Mutational analysis of a minibinder against a Streptosporangium DUF4082 protein

The binder covers a surface of the Streptosporangium DUF4082 domain-containing protein that is built mostly from loops, with a few strand residues, and that mixes aromatic and aliphatic side chains with polar ones. All structures and outcomes here are computed rather than measured, so every effect on binding is a prediction.

Target sequence: SVTRPYFTTQYTNGPLTALANGAEGGNGVYKYGPTNTFPTDTYKASNYWVDVVFTPSNSIWDNTAVPAVQSYPDPKPVTLGVKFKATTTGTITGIRFYKSAQDTGTHIGSLWSSDGQLLSSATFTNETESGWQQVRLSTPVNVTANTTYIASYHTTSGYWSVTRPYFTTQYTNGPLTALANGAEGGNGVYNYSATNGFPILTYQSSNYWVDVVFATPQ

Starting 90-residue minibinder: MLPIEVEVDDENDRIRVRVGDKEYELSPDNDDVEVFKPQGGNALILKDDEYRVVAARNDDGLFSRVAAYDAETGANLAFFDVEKARAAAQ

Modelled complex:
């Protein structure tokens, strides 16, 4: 999984913090402290307490994952997605996708219910030329454990990334599972349309390398 | 989301979709229907000035999901899970 430390350094009316070692998440060394457990009784440790609040997060794939086809030669606008579920209640705060260098258009990340209700979206900004992109959803979405959702991105330019077949079996990383093709219909999913639209088409259990940022309650 | 009703005729490779107060018949034999295969997948698409209706097939060629989108904006207006309905009828 991809776990990134998130520091909130605060010497507010609230807690003083001490740095604590967190779990090694595979993306280097980071500090991870217990939420709200840092003493706040007067400035512990002589005003040198650092209030560290980690919001652990997971994604289905980490940034080392690379699609087999990084740029499919299809210049059409399209929405591409993945059906997934989480084993615990938590919050989807973002959408990720693997961007091809030829996909120079505008991208919109979305989270949908399994019956096609748009739950949140955001336009990607400050993109790099290629590789994994990430956007924070305009409104984070609380998701129910073991309930299927769809994460997607729309590209105005196509040239999307893909590995096929891929979802011949499910893929699980920590609390997140991308569903096997056939478990609840097909996976991954797409929709050819000029604008962002709920993806319902499937082909050969393709992974279009769409992902989420999932945070669990502290 | 608008109400949607779906009638599937697998023997004749046809699906009838009602959304709003309009009814659409999708089959590969209908000249107004696009047989959509851009990745080797298979879907039928019928579009008029109000709706773009998409009937997607699964890998076995059976109708599996239907969506209706606003023809102008692309907004998702209705959805029906044919596979789930088929399973419940058994």

At the start, binder V54, A56, R65, A67 and F79, on strands 6 to 8, gather around target I200. Binder F36 rests on target Y192 and L201, and the following loop places Q39 among target W160, Y190, Y203 and Y208. Each trial mutates the best design so far, called the parent, and is compared with it.

In trial 1, G40V is likely a setback. Either residue at this binder loop position only grazes target Y203, but binder P38 leaves target Y192, and Q39 loses its hydrogen bond to target R164 and its packing against Y190. The loop may need a backbone shape that glycine adopts more easily.

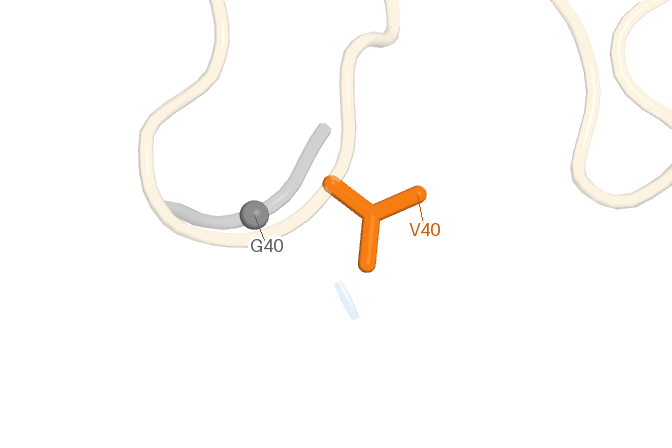
G40V, with the old binder laid onto the new pose and no target residue near enough to draw; close-ups show old side chains in gray, new ones in orange and target residues in blue. Throughout, dashed lines are the polar contacts of just the one model drawn; the text counts only contacts that most of the models share.

In trial 2, the model says A67G weakens the interface. The alanine methyl on strand 7 lies against target I200, which glycine scarcely reaches. A new hydrogen bond from binder D59 to the target Q204 backbone apparently does not make up for the lost hydrophobic contact.

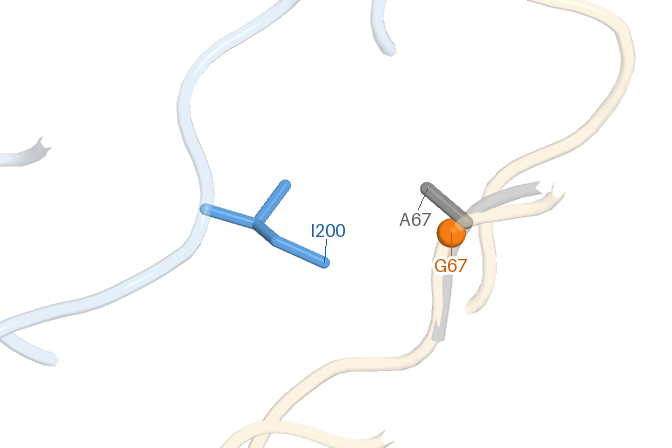
A67G beside target I200.

In trial 3, F79Y likely makes the design a tighter binder than the parent. The ring on strand 8 keeps its contacts with target D115, F198 and I200, and binder P38 gains packing against target Y190. The hydroxyl may suit this partly polar patch, although no hydrogen bond from it is seen. F79Y is carried forward.

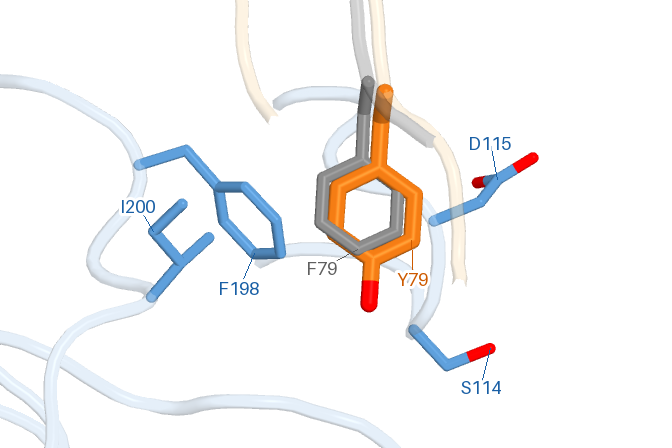
F79Y with target S114, D115, F198 and I200.

Carrying L77K+E83D in trial 4, the binder is improved in predicted binding. Position 77, on strand 8, has no lasting target contact before or after, and either acid at position 83, on helix 1, just brushes target G185. Elsewhere, binder A56 now meets target L201, and D59 hydrogen bonds to the target Q204 backbone. Neither mutation can be credited alone, and both enter the parent.

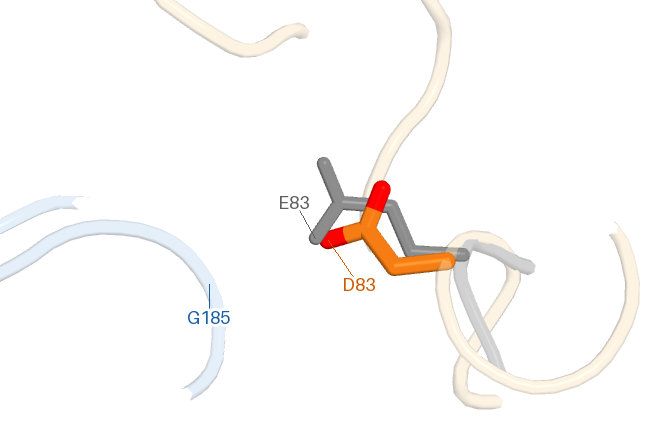
E83D beside target G185.

Against the parent, the P38E variant of trial 5 roughly ties on predicted affinity. The loop proline's packing against target Y190 and Y192 gives way to a backbone hydrogen bond with Y190 and a salt bridge with target K76, near the like charge of target D74. Binder Q39 trades target R164, Y190 and Y203 for Y72, while the binder G41 backbone bonds to target Y190. Gains and losses appear to cancel, and the parent stays.

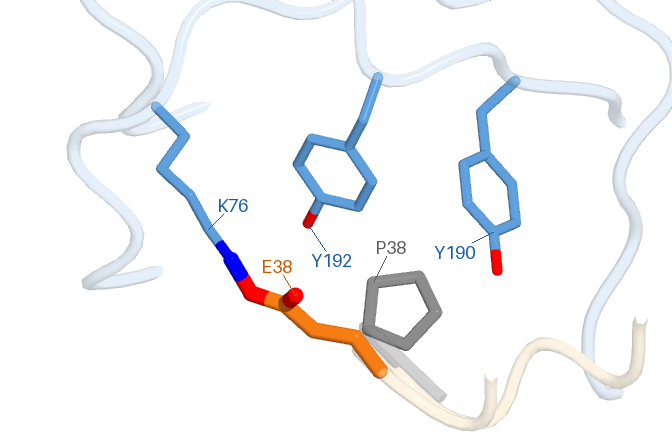
P38E with target K76, Y190 and Y192.

As for K47V, in trial 6, it lowers predicted affinity. Neither side chain on strand 5 engages the target consistently. Binder P38 loses its contact with target Y190, but the contacts do not show how the mutation causes this.

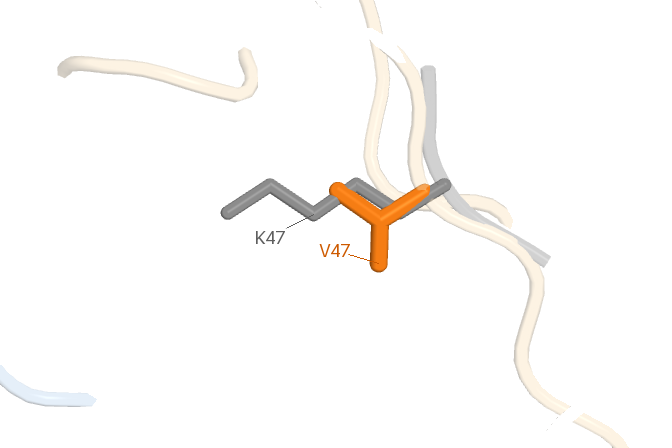
K47V, with no target residue near enough to draw.

In trial 7, G40F+G41M is likely a major setback. Both loop glycines lightly touch target Y203, whereas their bulky replacements find no stable partner. The binder shifts, parting P38 from target Y190 and Y192 and Q39 from target W160. This again suggests a loop intolerant of added side chains, though the two effects cannot be separated.

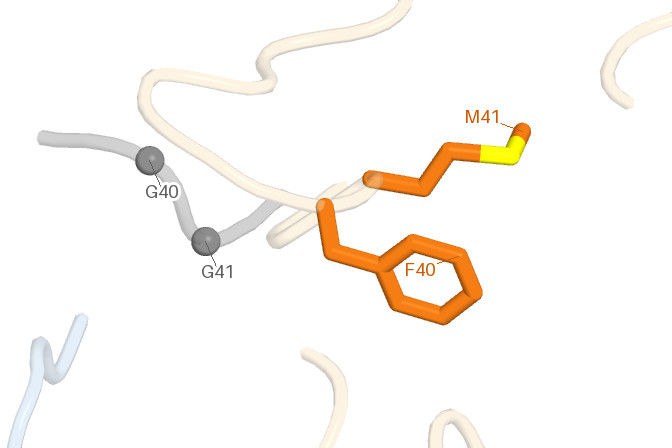
G40F+G41M, with the old binder laid onto the new pose and no target residue near enough to draw.

In trial 8, the model says A75E strengthens the interface. This binder loop position makes no persistent target contact as alanine or glutamate, so the contacts leave the gain unexplained. A75E joins the parent.

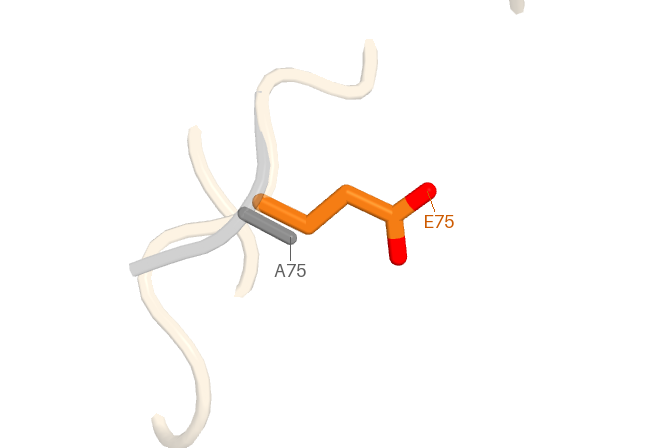
A75E, with no target residue near enough to draw.

In trial 9, P38D+R57N likely makes the design a much looser binder than the parent. Binder D38 keeps target Y192, forms a salt bridge with target K76 and swaps packing against Y190 for a backbone hydrogen bond. Position 57, on strand 6, still only skims target T202. The binder repositions, with F36 reaching target Y190 and Q39 bonding to target Y192, while M1, A56 and D59 lose target Q117, L201 and Q204, respectively. The short aspartate may pull the binder out of place, but R57N could also be responsible.

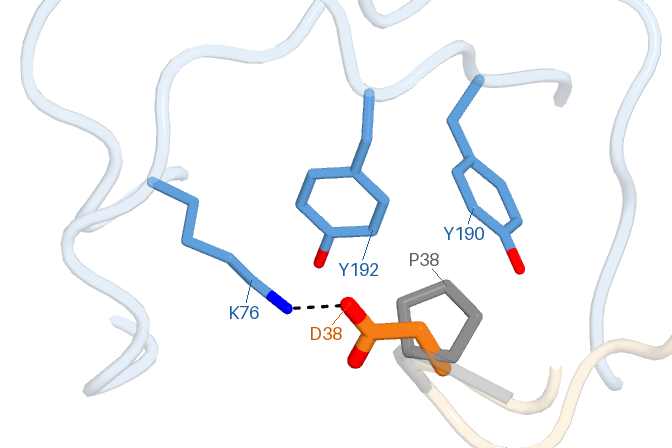
P38D with target K76, Y190 and Y192.

Carrying Q39N+R65K in trial 10, the binder is severely impaired in modelled binding. Binder Q39 nestles among target aromatic rings and hydrogen bonds to target R164 and Y208; asparagine, one methylene shorter, keeps none of this. On strand 7, K65 retains target I200 but lacks arginine's hydrogen bond to the target E184 backbone. The binder moves, gaining contact between F36 and target Y190 but losing packing at M1 and P38. Reduced reach at either mutated position could contribute.

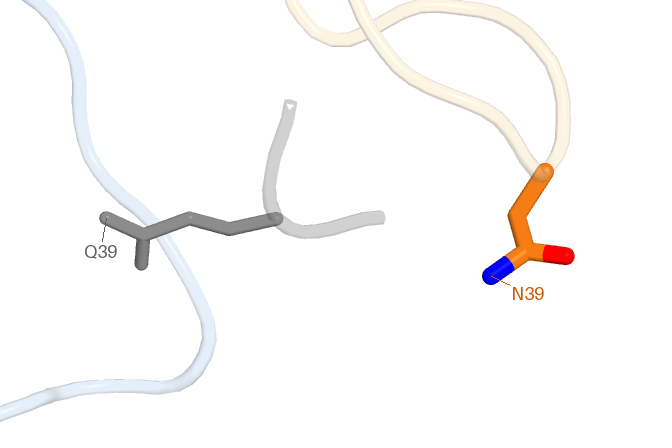
Q39N, with the old binder laid onto the new pose and no target residue near enough to draw.

Against the parent, the R52I variant of trial 11 loses on predicted affinity. Binder R52, on strand 6, bonds to the target Y192 backbone in the starting design but only grazes N191 and Y192 in the parent. Isoleucine loses even that, suggesting some value in a long polar side chain here.

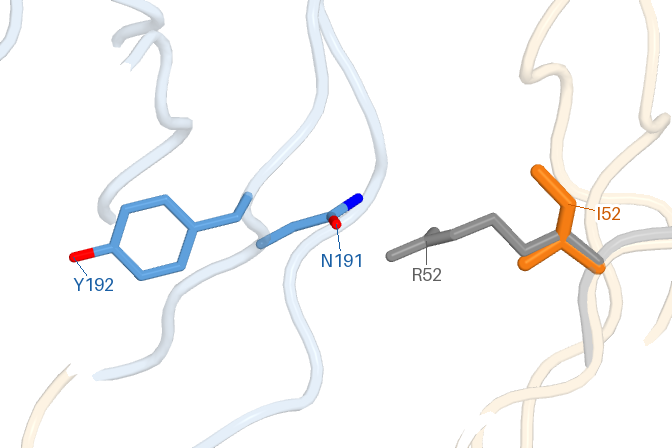
R52I with target N191 and Y192.

As for Y69Q, in trial 12, it sharply lowers predicted affinity. The tyrosine on strand 7 lies against target F198 and hydrogen bonds to its backbone. With glutamine, the binder cannot be placed reliably, so the new contacts are unknown. A shorter, flexible amide probably cannot replace both ring and hydroxyl.

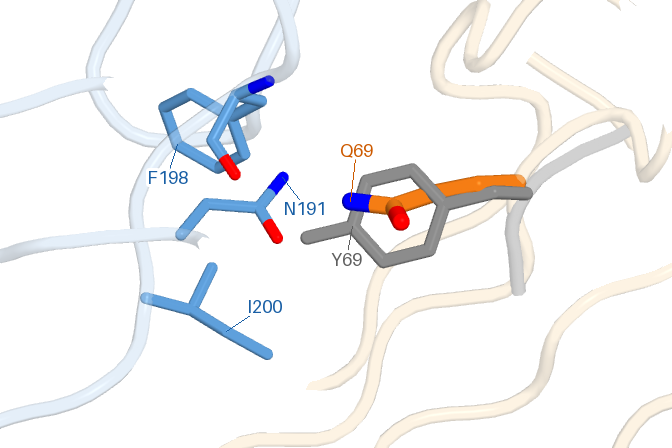
Y69Q with target N191, F198 and I200.

In trial 13, G40D+A67I is likely a setback. Binder I67 reaches target F198 as well as I200, while D40, like glycine, hardly meets target Y203. In the shifted complex, binder R52 and Y69 engage target N191 and F36 gains target Y190, but M1 loses target Q117 and P38 loses target Y190 and Y192. The disturbed loop resembles the other G40 replacements, although the effect of A67I alone is unknown.

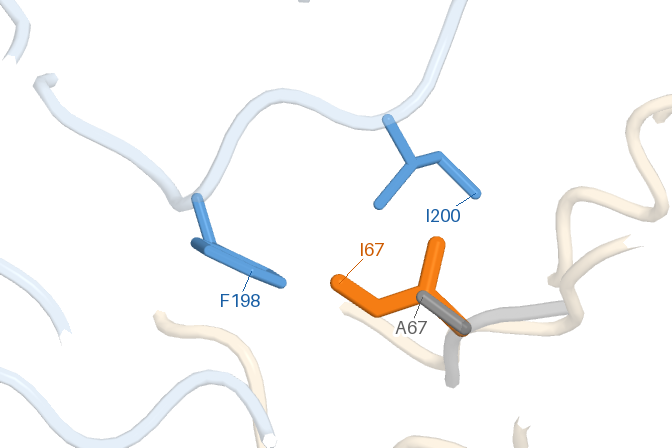
A67I with target F198 and I200.

In trial 14, the model says R65Y greatly weakens the interface. Tyrosine preserves packing against target I200 and removes a positive charge near target K83. However, the hydrogen bond to the target E184 backbone disappears, as does that from binder D59 to target Q204. Lysine also forfeits the E184 bond, which suggests that it matters more than the charge repulsion.

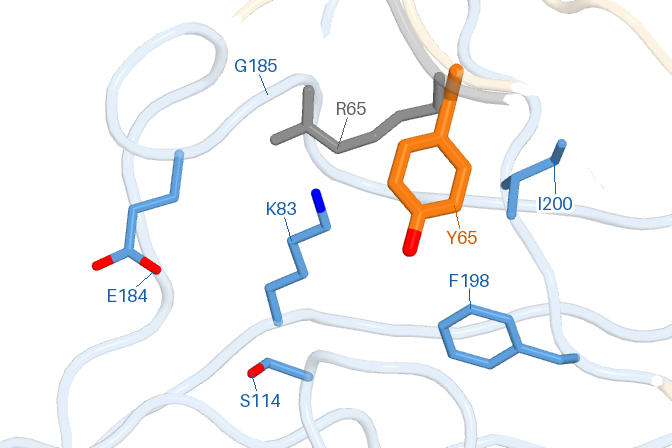
R65Y with target K83, S114, E184, G185, F198 and I200.

In trial 15, Y79K likely makes the design a far looser binder than the parent. The ring spanning target D115, F198 and I200 is gone, and no dependable binding arrangement emerges. Lysine could in principle pair with D115, but the results with phenylalanine and tyrosine imply that this patch prefers an aromatic surface.

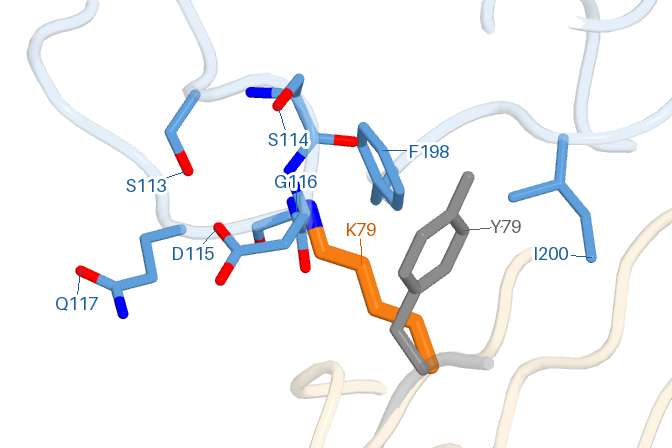
The Y79K variant laid onto the earlier design's pose, with target residues including D115, F198 and I200.

Carrying A43L in trial 16, the binder is strongly impaired in predicted binding. The alanine on strand 5 makes only glancing contact with target L201, and with leucine the binder's placement becomes uncertain. There may be no room for the larger side chain.

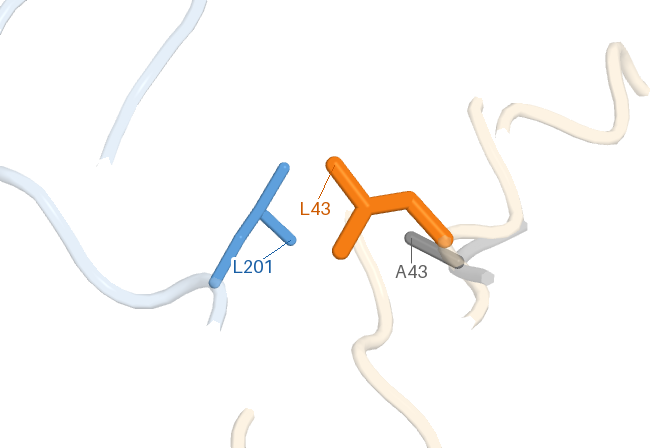
The A43L variant laid onto the earlier design's pose, with target L201.

The best design is the parent established in trial 8, A75E+L77K+F79Y+E83D. It is predicted to bind far better than the starting design, through a confidently modelled interface.

Final sequence: MLPIEVEVDDENDRIRVRVGDKEYELSPDNDDVEVFKPQGGNALILKDDEYRVVAARNDDGLFSRVAAYDAETGENKAYFDVDKARAAAQ

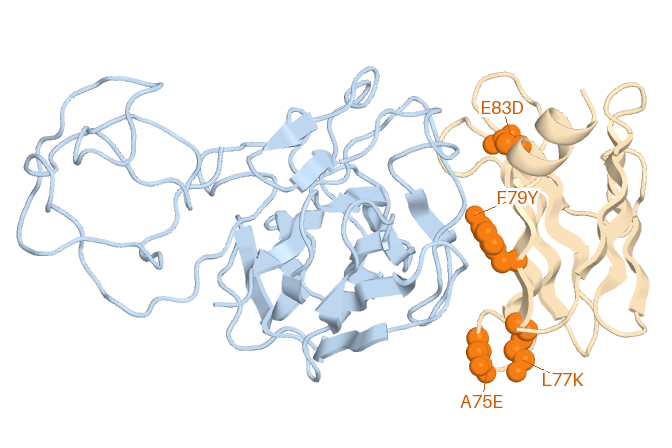
The final complex, with the target pale blue, the binder pale orange and side chains that differ from the start as orange spheres.

The predictions favor a binder that encloses target F198, I200 and L201 with compact hydrophobic side chains (V54, A56 and A67) and aromatic rings (F36, Y69 and Y79). They also favor hydrogen bonds to the target backbone, from binder R65 to E184, Y69 to F198, D59 to Q204 and N76 to G116. In the binder loop, P38 covers target Y190 and Y192, with glutamate about as good, and Q39 reaches target R164 and Y208, followed by glycines at 40 and 41. E75 and the K77 and D83 pair help with little or no direct contact. The predictions argue against replacing G40, enlarging A43, trimming A67, removing the rings at 69 or 79, replacing R65, or exchanging K47 or R52 for branched hydrophobic residues.